# Mutating a minibinder against a bdelloid rotifer protein

The target was an endonuclease/exonuclease/phosphatase domain-containing protein from Bdelloidea. Its binding site spanned a helical stretch and the neighboring loops.

Target sequence: MITKCVRFCGMIDSYHFIFCNIRISSNLSNVKNDTLSVCTFNVLAPCYKRLSSEKDRESLHESLWHRRHSSIINLLQSLEIDLICLQEFWFKNPLFIQLYKANLSPKYSFYTLQRTGFLDDGLAILIDSNRVKFIDRYDMKLHDIGNRIGILLNLEFNGKNILVINLHLTFPHNRFERRVRLKQMIKFLELIHKYQQANNLLNQCSIILSGDFNTTYYNDNVYQLIEKDFQSSFKFIHGYEPHVTHLTHRREQLAVDFIFYKSNILQPMSSELIPLGCNHLFWNDHTHWTLSDHRAIVTKFKYINNNS

Starting minibinder, 73 residues: ARELLKRLQDLAAFLLRESDKMSPATVDDYLDQAVDLIFEIFDAAKDLPREEQKAIRREVYRTVPQLDEVENR

Predicted structure:
Amino acid sequence: MITKCVRFCGMIDSYHFIFCNIRISSNLSNVKNDTLSVCTFNVLAPCYKRLSSEKDRESLHESLWHRRHSSIINLLQSLEIDLICLQEFWFKNPLFIQLYKANLSPKYSFYTLQRTGFLDDGLAILIDSNRVKFIDRYDMKLHDIGNRIGILLNLEFNGKNILVINLHLTFPHNRFERRVRLKQMIKFLELIHKYQQANNLLNQCSIILSGDFNTTYYNDNVYQLIEKDFQSSFKFIHGYEPHVTHLTHRREQLAVDFIFYKSNILQPMSSELIPLGCNHLFWNDHTHWTLSDHRAIVTKFKYINNNS
Amino acid sequence: ARELLKRLQDLAAFLLRESDKMSPATVDDYLDQAVDLIFEIFDAAKDLPREEQKAIRREVYRTVPQLDEVENR
């Protein structure tokens, strides 16, 4: 069995982009069905990417966002992920989702939800329908100050229910907005619980809770709230959280992206930052990561043997 | 929704006048009440015409300047 890594070509600057058309195709003919891979990735919607000024956004330049998101799609293909949770998926221009579908279908089925309040971005969950069975979808809309939404998919993997959730919470600036984010998280947890009750899934399913929580593992009670019932997959594997998953336009280095899980039968077997080999302690200027102002996280889960 | 907005305005004015004299725990309790009011305001407003929702949103941000507008990202 041969596994090949996709390598990015270096970029000289943000306006002179050299495409490295590295296409590595591998077929894993003997992959065991007891593993499940999940990715979370804030892909930075073109409407939020600043260029030369506050008003000059990538959304105005089709060649730029098309190039960047084509590179994101190539990365996602190379990673061979079963479940992909995307934040800041762009809805304003239908050519955007068409680009993703043209390159990722029919392998991936798309479940998208636009934010309320006529905002241009939203969420997507992509599933490999040959690896998991779609059962049901539950869209969570808070209609709150943040116009926040969530997608819950009820899936079957190897005969067992798995709930996969994609969230994107409000950006933190001060202790008041930390309270807003806490309330958002409480409301989502209540909605998830109600879904489980209505479907007889309380203590009957695995839950994968992924996204951009805009909370860090320090100085924020949202992470503490989640930890009451969930575990961080990255922390389970490494014994620590990444210190940086996001670099802001003000050069702040933040840890805001996580894949949490709650399960008696699924356990992480690996969890990695993308790009592979990046330093979890700081945003490494030497990696030439230009795909997003966020890193991705990929976690592989396996079923636990009850006889060991 | 407008009655809830008035309550938020009164709470914000009270906090501006009195928070220096309060314990941190007491301030936190009032901040939690403010967040609850904000969620109630938007829940009450969710089915109103878009322009009225925008007007209510502007008043909430004016009332609580510690908030940043969150729908941008």

The target's helical stretch offered nonpolar F176 and V180 among positively charged R175, R179, K183 and K187, while its loops supplied F118, H143, D144, I145, N147 and N174. The binder met this surface mainly with its second and third helices.

Each variant was compared with the reference, the best design up to that point. All structures and effects described here were predicted by computer, with none measured experimentally.

## 1. R50W and V70T

R50W and V70T, both in helix 3, left predicted binding about the same. Tryptophan kept the arginine's contact with target F118 and also reached G117, while threonine gave up a marginal contact. Elsewhere, salt bridging to target R179 passed from binder D28 and D32 to D36. The starting design remained the reference.

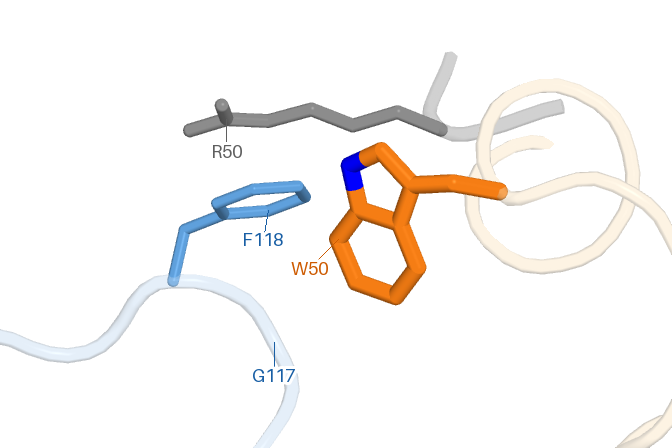
R50W beside target G117 and F118, with the old side chain in gray, the new one in orange and target residues in blue. In every panel, a dashed line is a polar contact in that particular model; a bond that most other predictions lack is treated as absent in the text.

## 2. A34M and R50V

With A34M and R50V, the binder was predicted to bind no better or worse, and neither mutation was kept. Methionine in helix 2 lay against target F176, as alanine had, while the short valine only grazed target F118. Neither position seemed very selective, although opposing effects could have canceled.

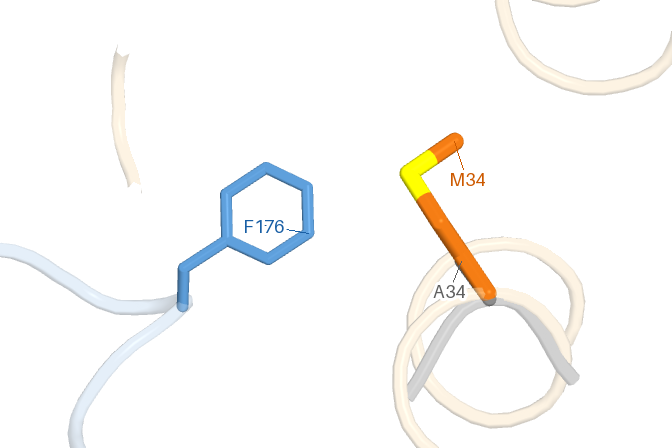
A34M next to target F176.

## 3. F39H and E71Q

The variant carrying F39H and E71Q was predicted to bind better and became the reference. In helix 2, F39 had touched target D144, V180, K183, Q184 and K187, whereas histidine reached only K187. In helix 3, E71 had merely brushed target Y48, but glutamine lay against target R175 and R179 and hydrogen-bonded to the latter.

The binder also shifted, and its D68 gained a hydrogen bond to the backbone of target R175. These polar gains may have outweighed the lost packing, but neither mutation was tested alone.

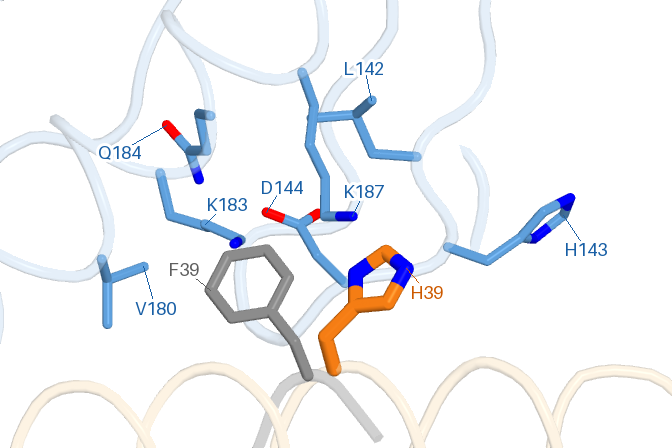
F39H among target L142, H143, D144, V180, K183, Q184 and K187.

## 4. F42Q and D68W

Predicted binding became far worse with F42Q and D68W. In the reference, F42 had rested on target D144 and I145, and D68 had hydrogen-bonded to the backbone of target R175 and F176. The variant could not be placed reliably, so its contacts were unknown. Glutamine may have been too polar for I145, and bulky tryptophan could not have accepted hydrogen bonds as aspartate did.

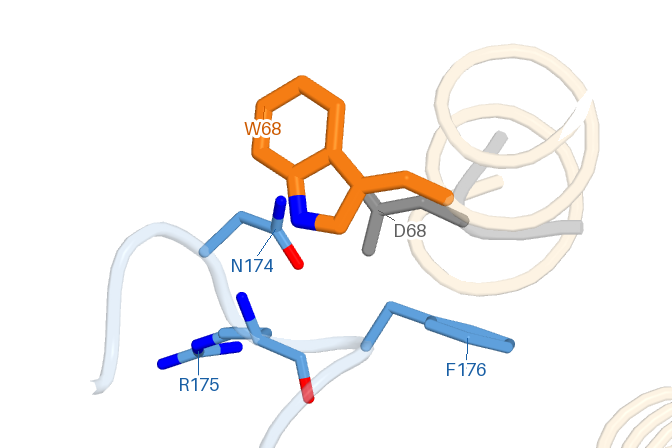
D68W with target N174, R175 and F176.

## 5. F42M and Q71T

F42M and Q71T together improved predicted binding, and both were carried forward. Methionine preserved the contacts with target D144 and I145, while threonine stayed against target R175 but lost the hydrogen bond to R179. Binder V60 also came into contact with I145. A flexible, nonpolar methionine may have let the helices settle around that loop, though the gain belonged to the pair.

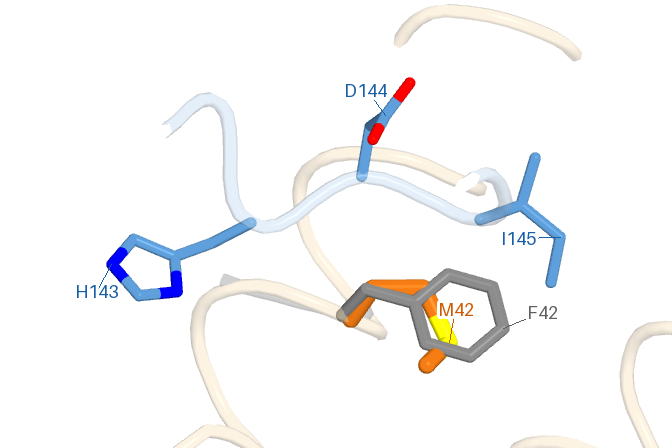
F42M beside target H143, D144 and I145.

## 6. H39F and T71E

Restoring two starting residues through H39F and T71E gave a variant predicted to bind far worse. Phenylalanine regained broad packing, but the binder sat in a different orientation. Residue 71 left target R175 for L119, G146 and N147, hydrogen-bonding to the last two. The rearrangement may have cost more than these new contacts supplied.

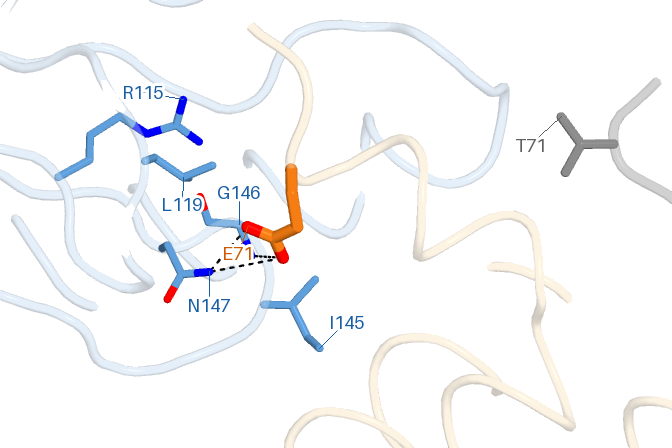
T71E near target R115, L119, I145, G146 and N147, with the old binder superimposed on the new pose.

## 7. V35T and R50I

The binder was predicted to bind worse with V35T and R50I. In helix 2, V35 had nestled among target F176, R179, V180 and K183, and threonine lost the V180 contact. Isoleucine still touched target F118. Replacing a methyl group with a hydroxyl on a nonpolar patch was a plausible cause, though R50I could have contributed.

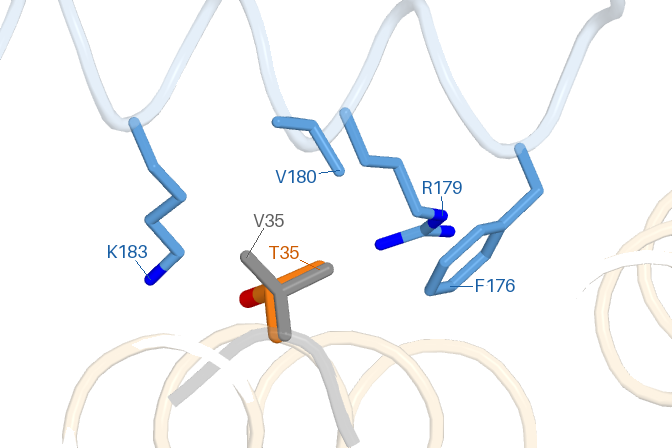
V35T among target F176, R179, V180 and K183.

## 8. H39F and Y61E

Pairing H39F with Y61E produced a new reference, predicted to bind better. Where histidine had touched only target K187, phenylalanine also reached D144, V180, K183 and Q184. Its ring probably suited the valine and the hydrocarbon stems of the lysines. In helix 3, glutamate retained little of the tyrosine's contact with target I145, and V64 gained a contact with target E177.

H39F had also appeared in variant 6, with the opposite outcome, so the accompanying mutation evidently mattered.

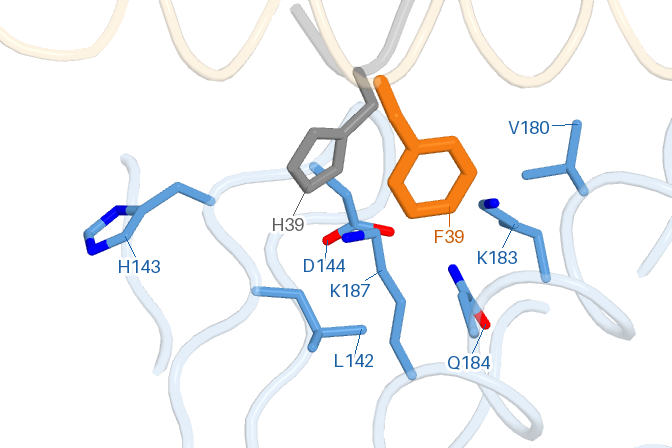
H39F surrounded by target L142, H143, D144, V180, K183, Q184 and K187.

## 9. K46E and D68P

K46E and D68P made predicted binding much worse. K46 had leaned on target H143, which glutamate only skimmed. Proline lost the aspartate's contact with target N174 and its hydrogen bonds to the R175 and F176 backbone, and it may also have distorted helix 3. The binder shifted, with its D28 trading target R179 for R175. As in variant 4, a large loss accompanied the replacement of D68.

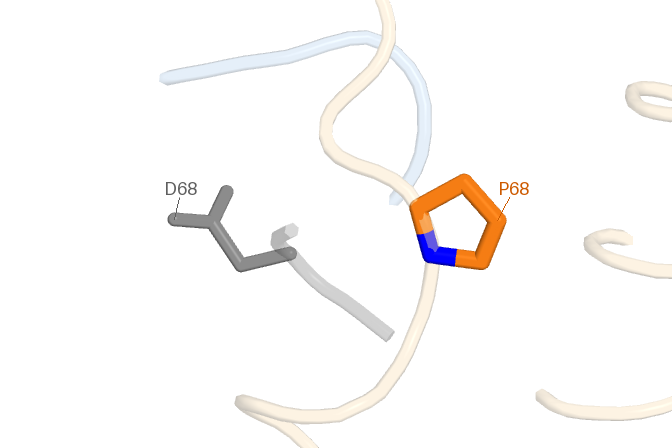
D68P, with the old binder overlaid on the new pose and no target residue near enough to draw.

## 10. L31G and V35F

A variant with L31G and V35F was predicted to bind far worse. L31 and V35, a turn apart in helix 2, had both pressed against target F176 and R179. No trustworthy arrangement emerged for the new complex. Glycine would have removed packing surface and could have loosened the helix, while phenylalanine may have been too large for the valine's space.

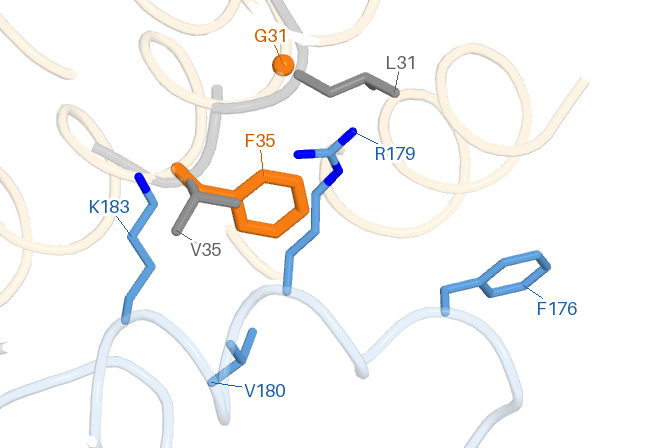
V35F and L31G with target F176, R179, V180 and K183.

## 11. D28S and T71E

Predicted binding was essentially unchanged by D28S and T71E, so the reference stood. Serine replaced the salt bridge to target R179 with hydrogen bonds. Glutamate stayed on target R175 and added salt bridges to R178 and R179, perhaps making up for the charge removed from helix 2. T71E was therefore tolerated here, despite its presence in variant 6.

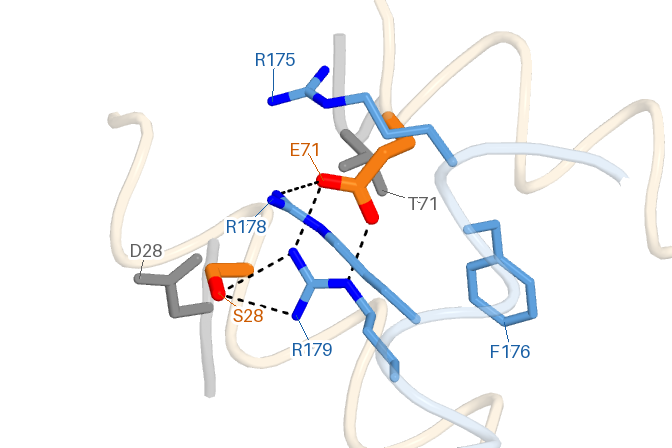
T71E and D28S beside target R175, F176, R178 and R179.

## 12. D32E and D36P

With D32E and D36P, the design was predicted to bind much worse. Glutamate preserved the salt bridge to target R179, but proline lost the one to K183, and binder V35 and V64 parted from target V180 and E177, respectively. Proline was the likelier cause, since it removed both a charge and a backbone hydrogen-bond donor within helix 2.

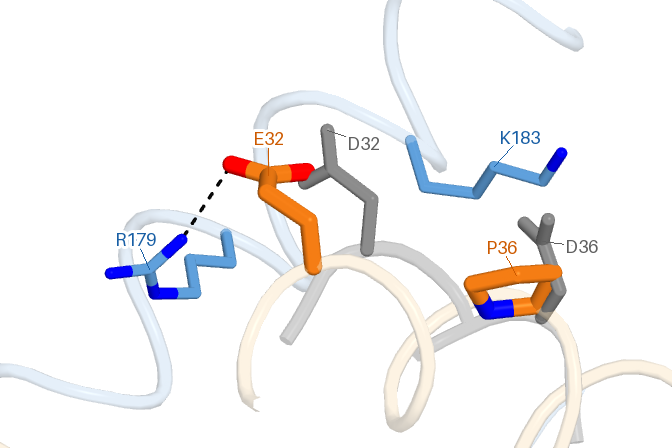
D32E and D36P with target R179 and K183.

## 13. F39E and V60F

F39E combined with V60F sharply worsened predicted binding. Glutamate exchanged the ring's broad packing for a salt bridge to target K187, and binder V35 lost touch with target V180. At position 60, phenylalanine contacted target I145 as valine had. A matching charge seemed a poor substitute for a ring at 39, although crowding by F60 could not be excluded.

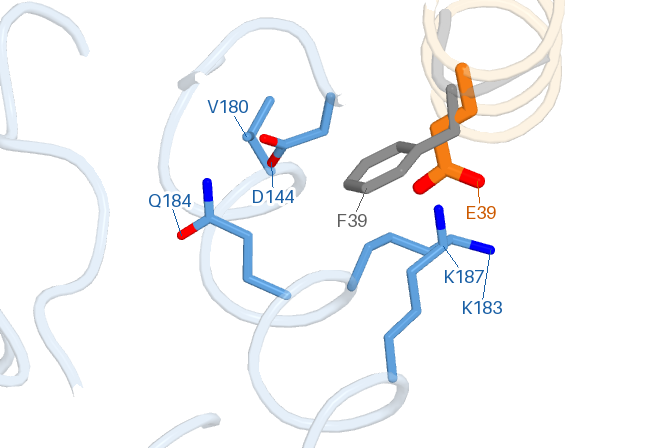
F39E among target D144, V180, K183, Q184 and K187.

## 14. D28Q and D36Q

The D28Q and D36Q variant was predicted to bind far worse. The aspartates had formed salt bridges with target R179 and K183, respectively, and neither neutral glutamine found a lasting partner. The binder shifted and lost packing against target E177, V180 and Q184. Negative charge along helix 2 probably helped hold it in position, and unlike variant 11, this one added no acid elsewhere.

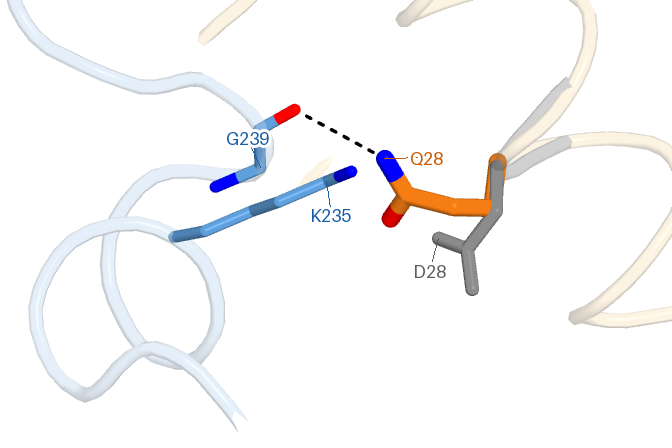
D28Q with target K235 and G239, the old binder being superimposed on the new pose.

## 15. F39Y and R57D

Introducing F39Y and R57D led to worse predicted binding. Tyrosine retained most of the phenylalanine's packing and added hydrogen bonds to the backbone of target V180 and Q184. In helix 3, R57 had lain against target I145 and hydrogen-bonded to its backbone and to N147, while aspartate made no stable contact. Losing that long hydrogen-bond donor seemed the more likely explanation.

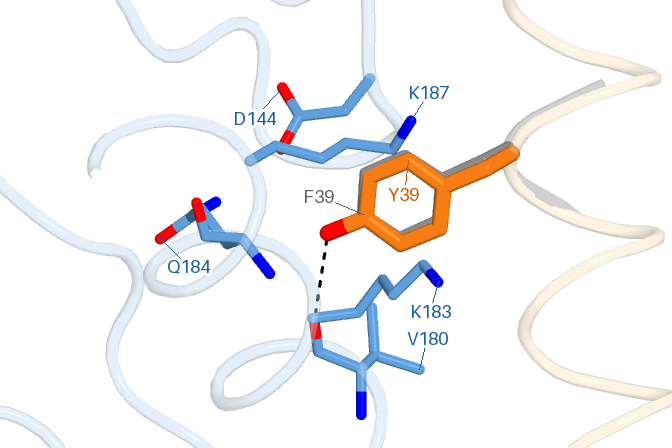
F39Y beside target D144, V180, K183, Q184 and K187.

## 16. R50N and N72Y

R50N and N72Y yielded a binder predicted to bind worse. Asparagine at 50 still touched target F118. Near the end of helix 3, N72 had hydrogen-bonded to target R175, whereas tyrosine simply rested against it. The missing bond may have mattered, but the two effects could not be separated.

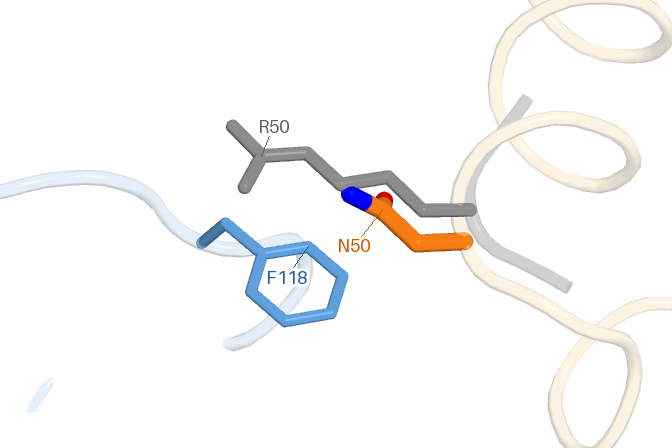
R50N next to target F118.

## The final design and what the target favored

Variant 8 was the best overall and was predicted to bind far better than the starting design, with a confidently modelled interface. Its net mutations were F42M, Y61E and E71T, since position 39 had returned to phenylalanine.

Final sequence: ARELLKRLQDLAAFLLRESDKMSPATVDDYLDQAVDLIFEIMDAAKDLPREEQKAIRREVERTVPQLDEVTNR

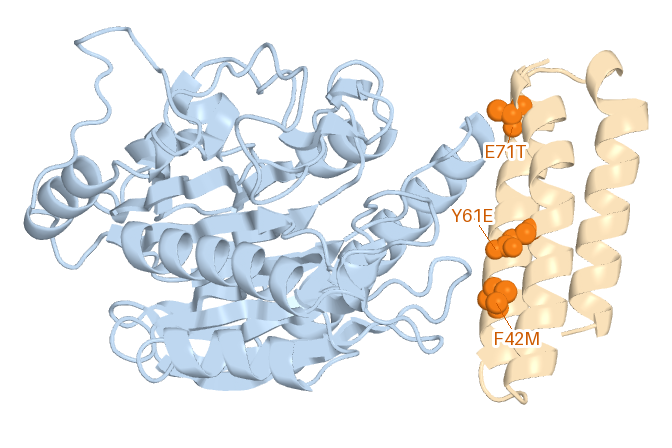
The whole final complex, with the target in pale blue, the binder in pale orange and side chains that differ from the start as orange spheres.

Because mutations came in pairs, preferences at single positions remained inferences. The predictions favored a nonpolar center, with binder L31 and a compact V35 against target F176 and R179, and binder I38, M42 and V60 around target I145. At position 39 they favored a ring: phenylalanine packed broadly around target V180, although histidine also appeared in improved designs.

Around that center, they favored acidic binder residues at 28, 32 and 36 facing target R179 and K183. Binder R57 supplied hydrogen bonds to the target's I145 loop, D68 to the backbone of target R175 and F176, and N72 to R175. Position 71 accepted several polar residues depending on context, and no variant altered at 50 brought a gain.

The predictions argued against proline or glycine in the contacting helices, bulky residues at 35 or 68, polar replacements at 35 or 42, an acid at 39 or 57, and removing the negative charges of helix 2 without compensation.